The target is a lysozyme inhibitor LprI N-terminal domain-containing protein from Pantoea alhagi. Its site combines several helical stretches with an exposed loop, and the binder, a 75-residue minibinder, meets it with two helices and the loop joining them.

Target sequence: MYKKWIVLLLLGVAGVMAWRYITHVDPDDQDYYSAILCGVVGKQNDNYAASMRNIIEGSNNEYALQRIRFNRIAAERAINAWETLPDAEKSTLAQDTNACQHALTALVVNP

Starting binder: PIIRRFKRRLERAYENLQEQYEEVSQFPRTRKTLEHLVMIEEYMENIRILMRIVDRLEKELEERGEYREIILELQ

The target's helices present an acidic patch (Asp28, Asp29, Asp31) beside a largely nonpolar surface (Tyr32, Ala35, Ile36, Ile55, Ile56), while its loop runs from Gly58 to Ile68. The structures and binding effects described here are computed predictions, and none has been measured. Every mutation is in the binder, and each variant is compared with the baseline, the best design up to that point.

The first variant changes His36 to Arg, and the modelled interaction gets much weaker. In the baseline this second-helix histidine hydrogen-bonds to the target's Tyr32 and Ser59 and rests against Ile56 and Ile68. The variant has no reliable bound structure, which suggests that a long, charged side chain cannot replace a compact ring in this partly nonpolar niche.

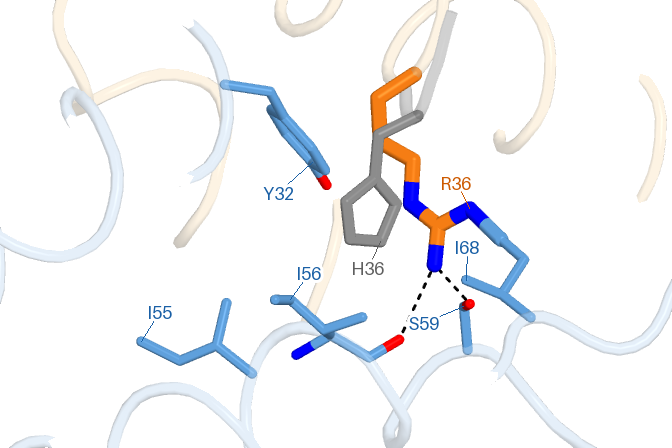
His36 to Arg near the target's Tyr32, Ser59 and Ile68, with the old side chain gray, the new one orange and target residues blue. Throughout, dashed lines are the polar contacts of just the one model drawn; only those that persist from model to model count as bonds in the text.

Combining Arg9 to Val, Lys32 to Ile and Tyr43 to Phe gives a design far inferior by the score. The original residues form salt bridges to the target's Glu62 and Asp29 and a hydrogen bond to its Gln66 backbone, respectively. The nonpolar side chains cannot offer such bonds, but with no dependable pose the loss cannot be assigned to any one.

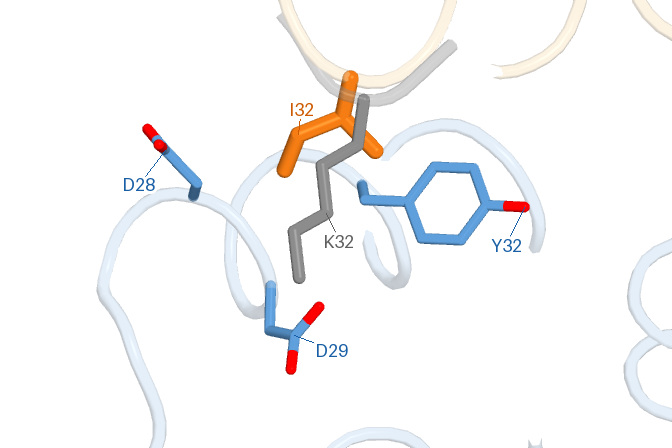
Lys32 to Ile, laid onto the earlier pose, beside the target's Asp28, Asp29 and Tyr32.

With Phe6 to Glu, Gln20 to Asn and Phe27 to Met, the modelled interaction gets stronger, and this variant becomes the baseline. On the first helix, Glu6 hydrogen-bonds to the target's Tyr63, which the phenylalanine only grazed. The shorter Asn20 exchanges a bond to the target's Gly58 backbone for bonds to the backbone of Ile55 and Ser59. Met27, in the connecting loop, keeps the contacts with the target's Ile36, Gly39 and Ile55. The new bonds plausibly outweigh a lost salt bridge between binder Glu23 and target Lys43.

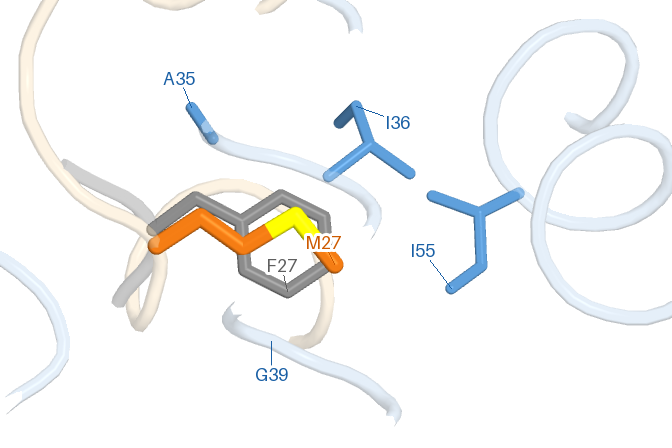
Phe27 to Met against the target's Ala35, Ile36, Gly39 and Ile55.

Arg29 to Leu leaves the modelled interaction about the same, and the baseline stands. Either side chain at this loop position only brushes the target's Asn98.

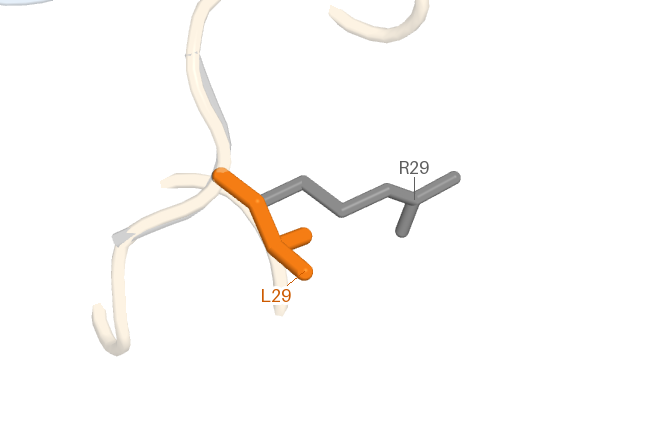
Arg29 to Leu, with no target residue close enough to be drawn.

The variant carrying Leu17 to Met, Val24 to Leu and Thr30 to Ala is inferior by the score. Position 17 shifts from the target's Ser59 to Ala64, and Leu24 makes only glancing contacts. Ala30 keeps the target's Asp31 but no longer reaches Gln101, while binder Met27 loses target Ile55. Looser packing by the binder's loop may be the cost, despite some gains along the second helix.

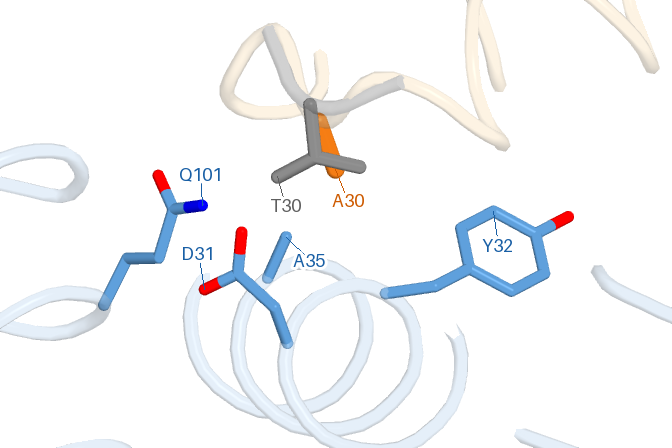
Thr30 to Ala near the target's Asp31, Tyr32, Ala35 and Gln101.

Glu6 to Asp, Glu23 to Ala and Pro28 to Met together make the modelled interaction much weaker. No credible pose results. Pro28 had nestled among the target's Ala35, Thr97, Asn98 and Gln101, and its ring may also hold the binder's loop in shape. The shorter Asp6 might also fall short of the target's Tyr63, whereas Glu23 had little contact to lose.

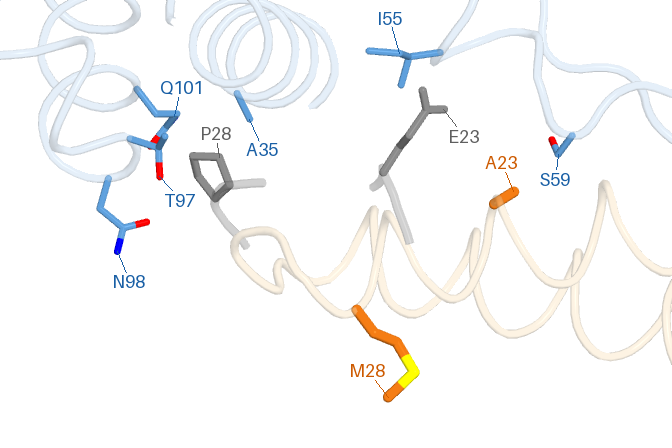
Pro28 to Met and Glu23 to Ala, laid onto the earlier pose, with the target's Ala35, Ile55, Thr97, Asn98 and Gln101.

Arg31 to Lys is level with the baseline by the score and is not carried forward. Both residues form a salt bridge from the start of the second helix to the target's Asp28, so either positive group appears to serve.

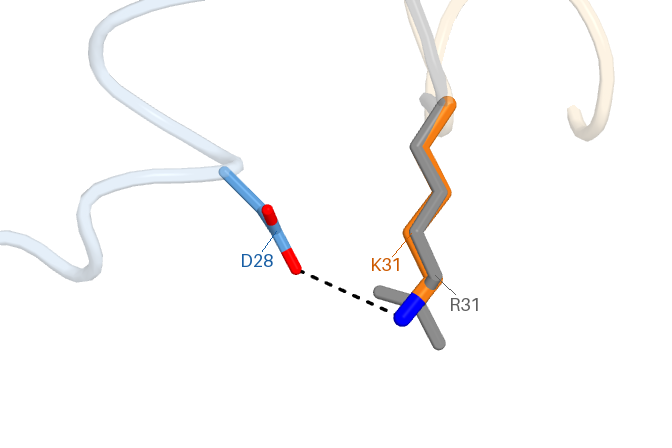
Arg31 to Lys beside the target's Asp28.

Next come Glu35 to Lys, Leu50 to Lys and Val54 to Ala, a combination that is superior by the score and becomes the baseline. Lys50 lies against the target's Tyr63, as the leucine did, and positions 35 and 54 make no lasting contact. Binder Tyr43 gains a hydrogen bond to the target's Leu65 backbone. The added positive charge may suit this acidic site, but the contacts do not settle the cause.

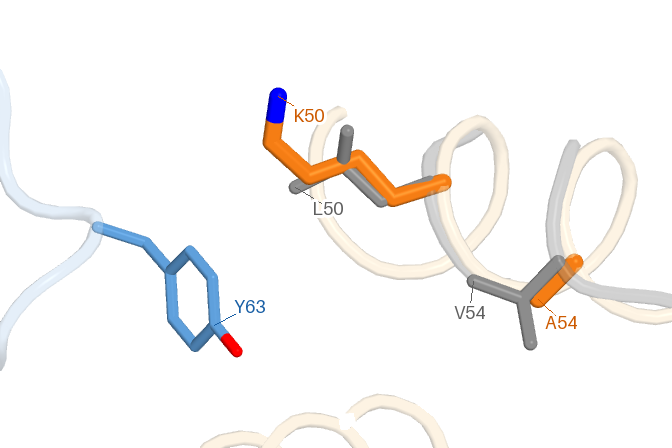
Leu50 to Lys and Val54 to Ala, with the target's Tyr63.

When Leu10 to Met, Leu17 to Asp and Lys32 to Ala are combined, the modelled interaction gets much weaker. Met10 still meets the target's Tyr63, and Asp17 finds hydrogen bonds to Ser59 and Asn61. Ala32, however, gives up the target's Asp28 and the salt bridge to Asp29, and the binder's loop loses contacts too. Removing a positive charge and adding a negative one probably suits this surface poorly.

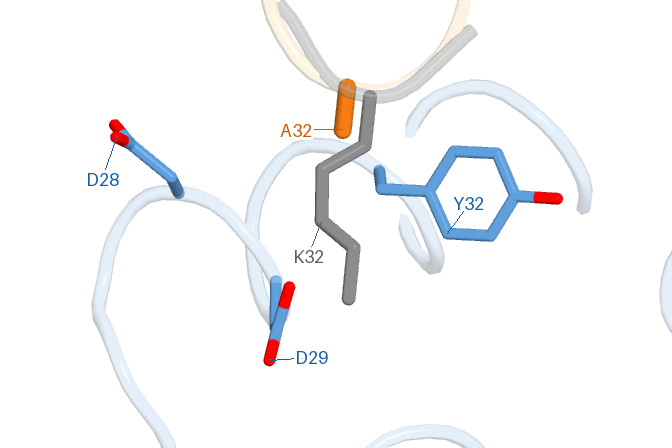
Lys32 to Ala facing the target's Asp28, Asp29 and Tyr32.

Tyr43 to Asp makes the modelled interaction stronger and sets a new baseline. This second-helix position keeps its contact with the target's Ala64 and its bond to the Leu65 backbone, but drops the bond to Gln66. Its neighbours gain: binder Met39 reaches target Gln66, Asn46 reaches Leu65, and His36 recovers its bond to Ser59. Aspartate is a good acceptor for backbone amides, and its small size may let the helix settle against the target's loop.

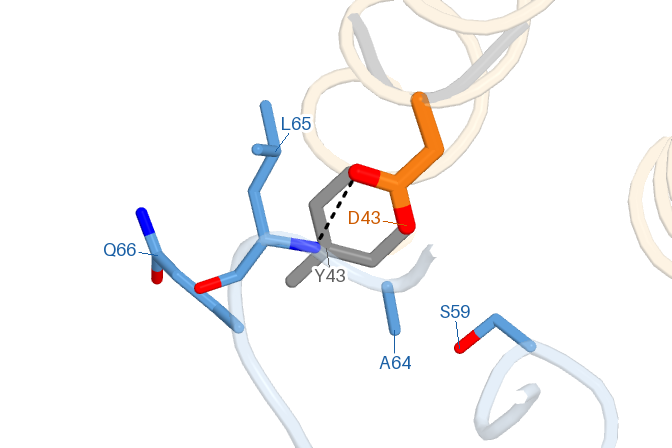
Tyr43 to Asp beside the target's Ser59, Ala64, Leu65 and Gln66.

Glu6 to Trp, Arg9 to Tyr and Met39 to His yield a design inferior by the score. Trp6 retains a hydrogen bond to the target's Tyr63, while Tyr9 and His39 add bonds to the Glu62 backbone and to Gln66. Yet position 39 leaves the target's Ile68, binder Ala13 leaves Tyr63, and His36 loses Ser59. The rings seem to gain their bonds at the expense of overall fit.

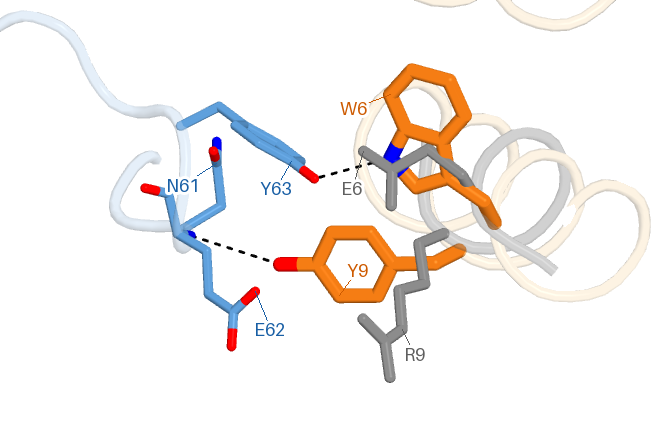
Arg9 to Tyr and Glu6 to Trp near the target's Asn61, Glu62 and Tyr63.

The modelled interaction is essentially unchanged by Ile2 to Val, which is not kept. Neither residue engages the target, and a lapsed contact between binder Thr30 and target Gln101 has no evident cost.

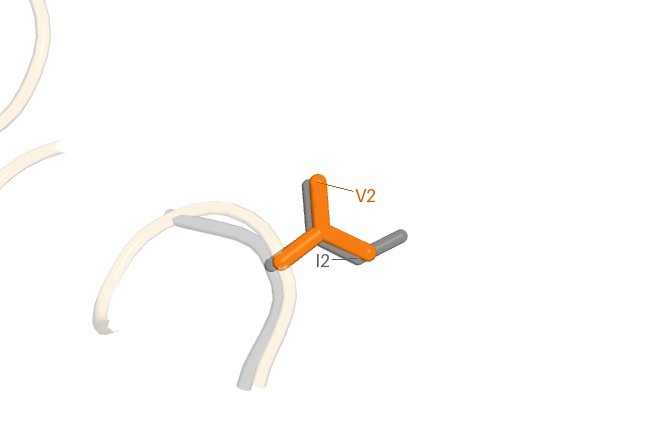
Ile2 to Val, with no target residue within drawing distance.

Arg64 to Asn ties with the baseline by the score and is set aside. This position, far along the second helix, has no regular partner on the target before or after.

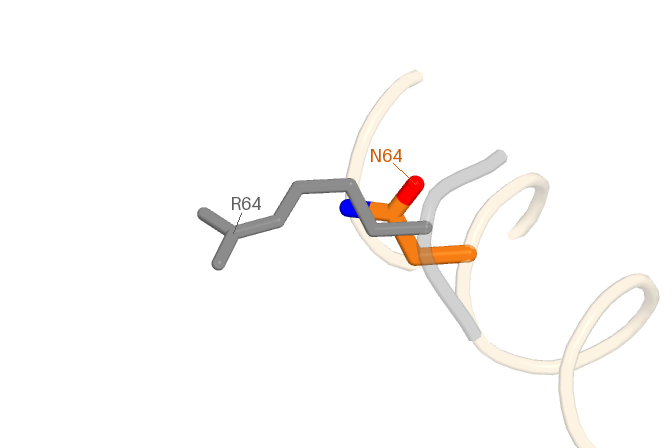
Arg64 to Asn, with no target residue near enough to appear.

With Glu6 to Leu, Lys32 to Tyr and Lys50 to Leu, the modelled interaction gets weaker. Tyr32 of the binder keeps its packing and bonds to the target's Asp26, but cannot form the salt bridge to Asp29. At the target's Tyr63, Leu6 offers no hydrogen bond, Leu50 makes only faint contact and Ile47 draws away. Either end of the interface could account for the decline.

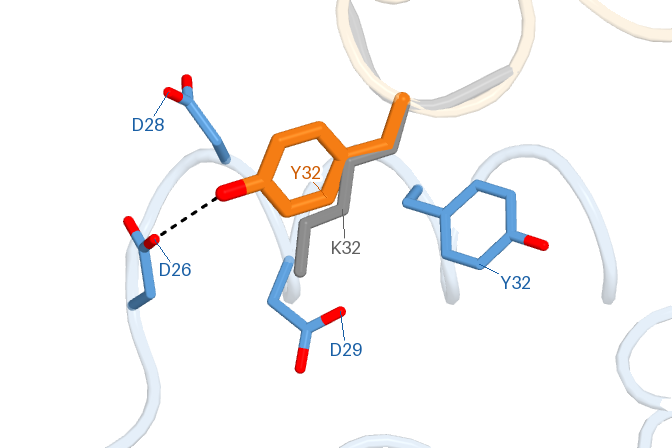
Lys32 to Tyr among the target's Asp26, Asp28, Asp29 and Tyr32.

Glu41 to Leu makes no appreciable difference to the score, and the baseline is retained. This second-helix position has no steady target contact, so the leucine finds nothing there to cover.

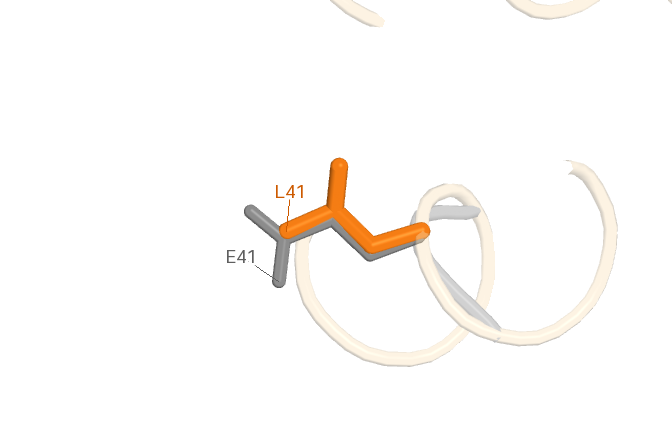
Glu41 to Leu, with no target residue in range to be drawn.

The combination of Leu17 to Ala, Glu42 to Asn and Asn46 to Ser is inferior by the score. Ala17 no longer reaches the target's Ser59, and binder His36 loses its bond to that residue, while Lys50 leaves Tyr63. Ser46 still meets the target's Leu65, and position 42 remains marginal. The smaller side chains probably leave the target's loop less well supported.

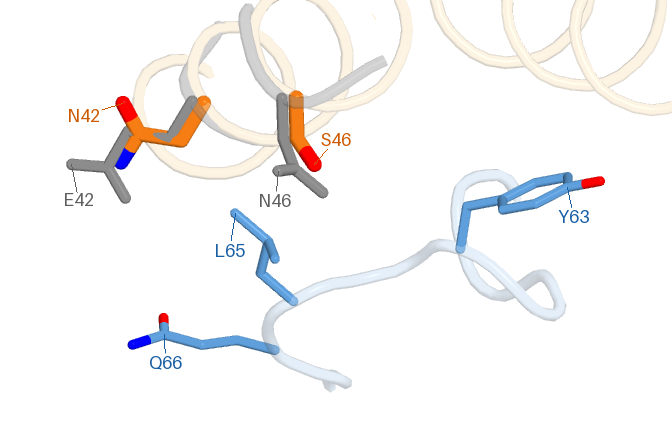
Asn46 to Ser and Glu42 to Asn near the target's Tyr63, Leu65 and Gln66.

Asn20 to Gln, Arg31 to Tyr and Met39 to Asn make the modelled interaction weaker. Gln20 lacks the bonds to the target's Ile55 and Ser59 backbone, Tyr31 forfeits the salt bridge to Asp28, and Asn39 loses Ile68 and scarcely reaches Gln66. Each mutation removes something, so their shares cannot be separated.

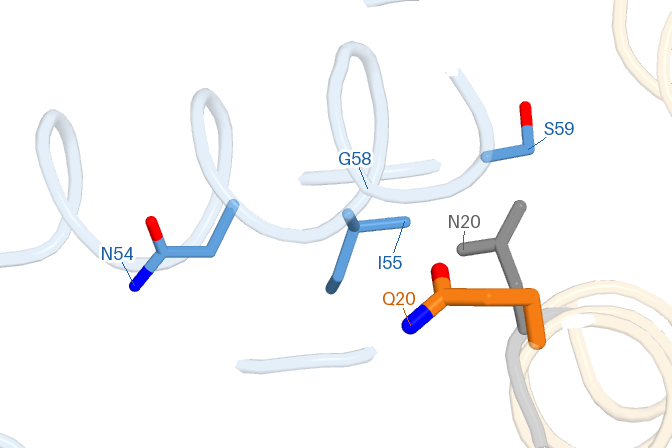
Asn20 to Gln beside the target's Asn54, Ile55, Gly58 and Ser59.

A variant with Arg9 to Lys, Met39 to Tyr and Asp43 to Tyr is far inferior by the score. Lys9 stays on the target's Tyr63, and both tyrosines pack and hydrogen-bond along its loop. However, binder His36, Asn46 and Ile47 lose their hold on target Ser59, Leu65 and Tyr63, respectively. Two bulky rings may prop the helix away, consistent with the earlier gain from Tyr43 to Asp alone.

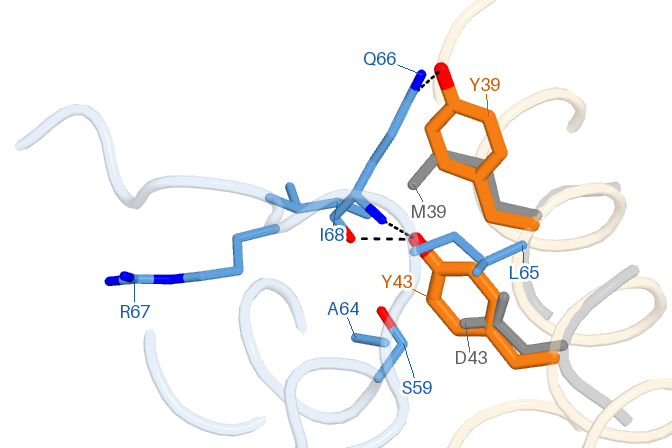
Asp43 to Tyr and Met39 to Tyr along the target's loop from Ala64 to Ile68.

After Arg9 to His, Thr33 to Pro and His36 to Met, the modelled interaction is much weaker. No trustworthy pose is found. Methionine cannot reproduce the histidine's bonds to the target's Tyr32 and Ser59, and proline may distort the helix where Thr33 lay against that same tyrosine. The part played by His9 is unclear.

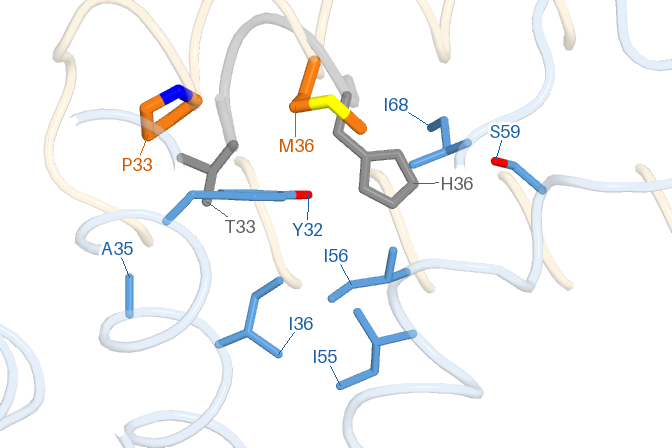
His36 to Met and Thr33 to Pro near the target's Tyr32, Ile56, Ser59 and Ile68.

The best design overall is the baseline established by Tyr43 to Asp, which also carries Glu6, Asn20, Met27, Lys35, Lys50 and Ala54. Its modelled interaction is far stronger than that of the starting binder, and its interface is predicted with confidence.

Final binder: PIIRREKRRLERAYENLQENYEEVSQMPRTRKTLKHLVMIEEDMENIRIKMRIADRLEKELEERGEYREIILELQ

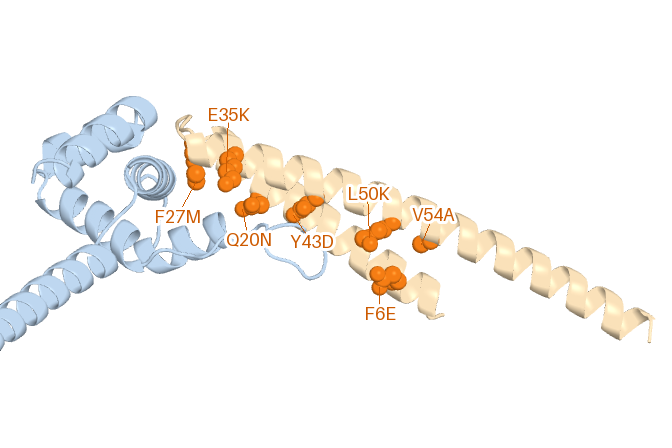
The final complex, with the target pale blue, the binder pale orange and side chains that differ from the start as orange spheres.

The predictions favor a binder with histidine at position 36, bridging the target's Tyr32 and Ser59, and a small acceptor, aspartate, at 43 against the backbone of the target's loop. Single mutations support both choices, and also show that lysine or arginine serves at 31, opposite the target's Asp28. Binder positions 2, 29, 41 and 64 tolerate the substitutions tried.

The other preferences rest on combined mutations and are less certain. They are lysine at 32 for the target's Asp29, asparagine at 20 for its backbone, and Leu17, Met27, Pro28 and Met39 for close packing. The target's Tyr63 is enclosed by the binder's Glu6, Arg9, Leu10, Ala13, Ile47 and Lys50. The predictions weigh against removing positive charge opposite the acidic patch, placing bulky rings at 39 and 43, and adding hydrogen bonds at the price of the surrounding fit.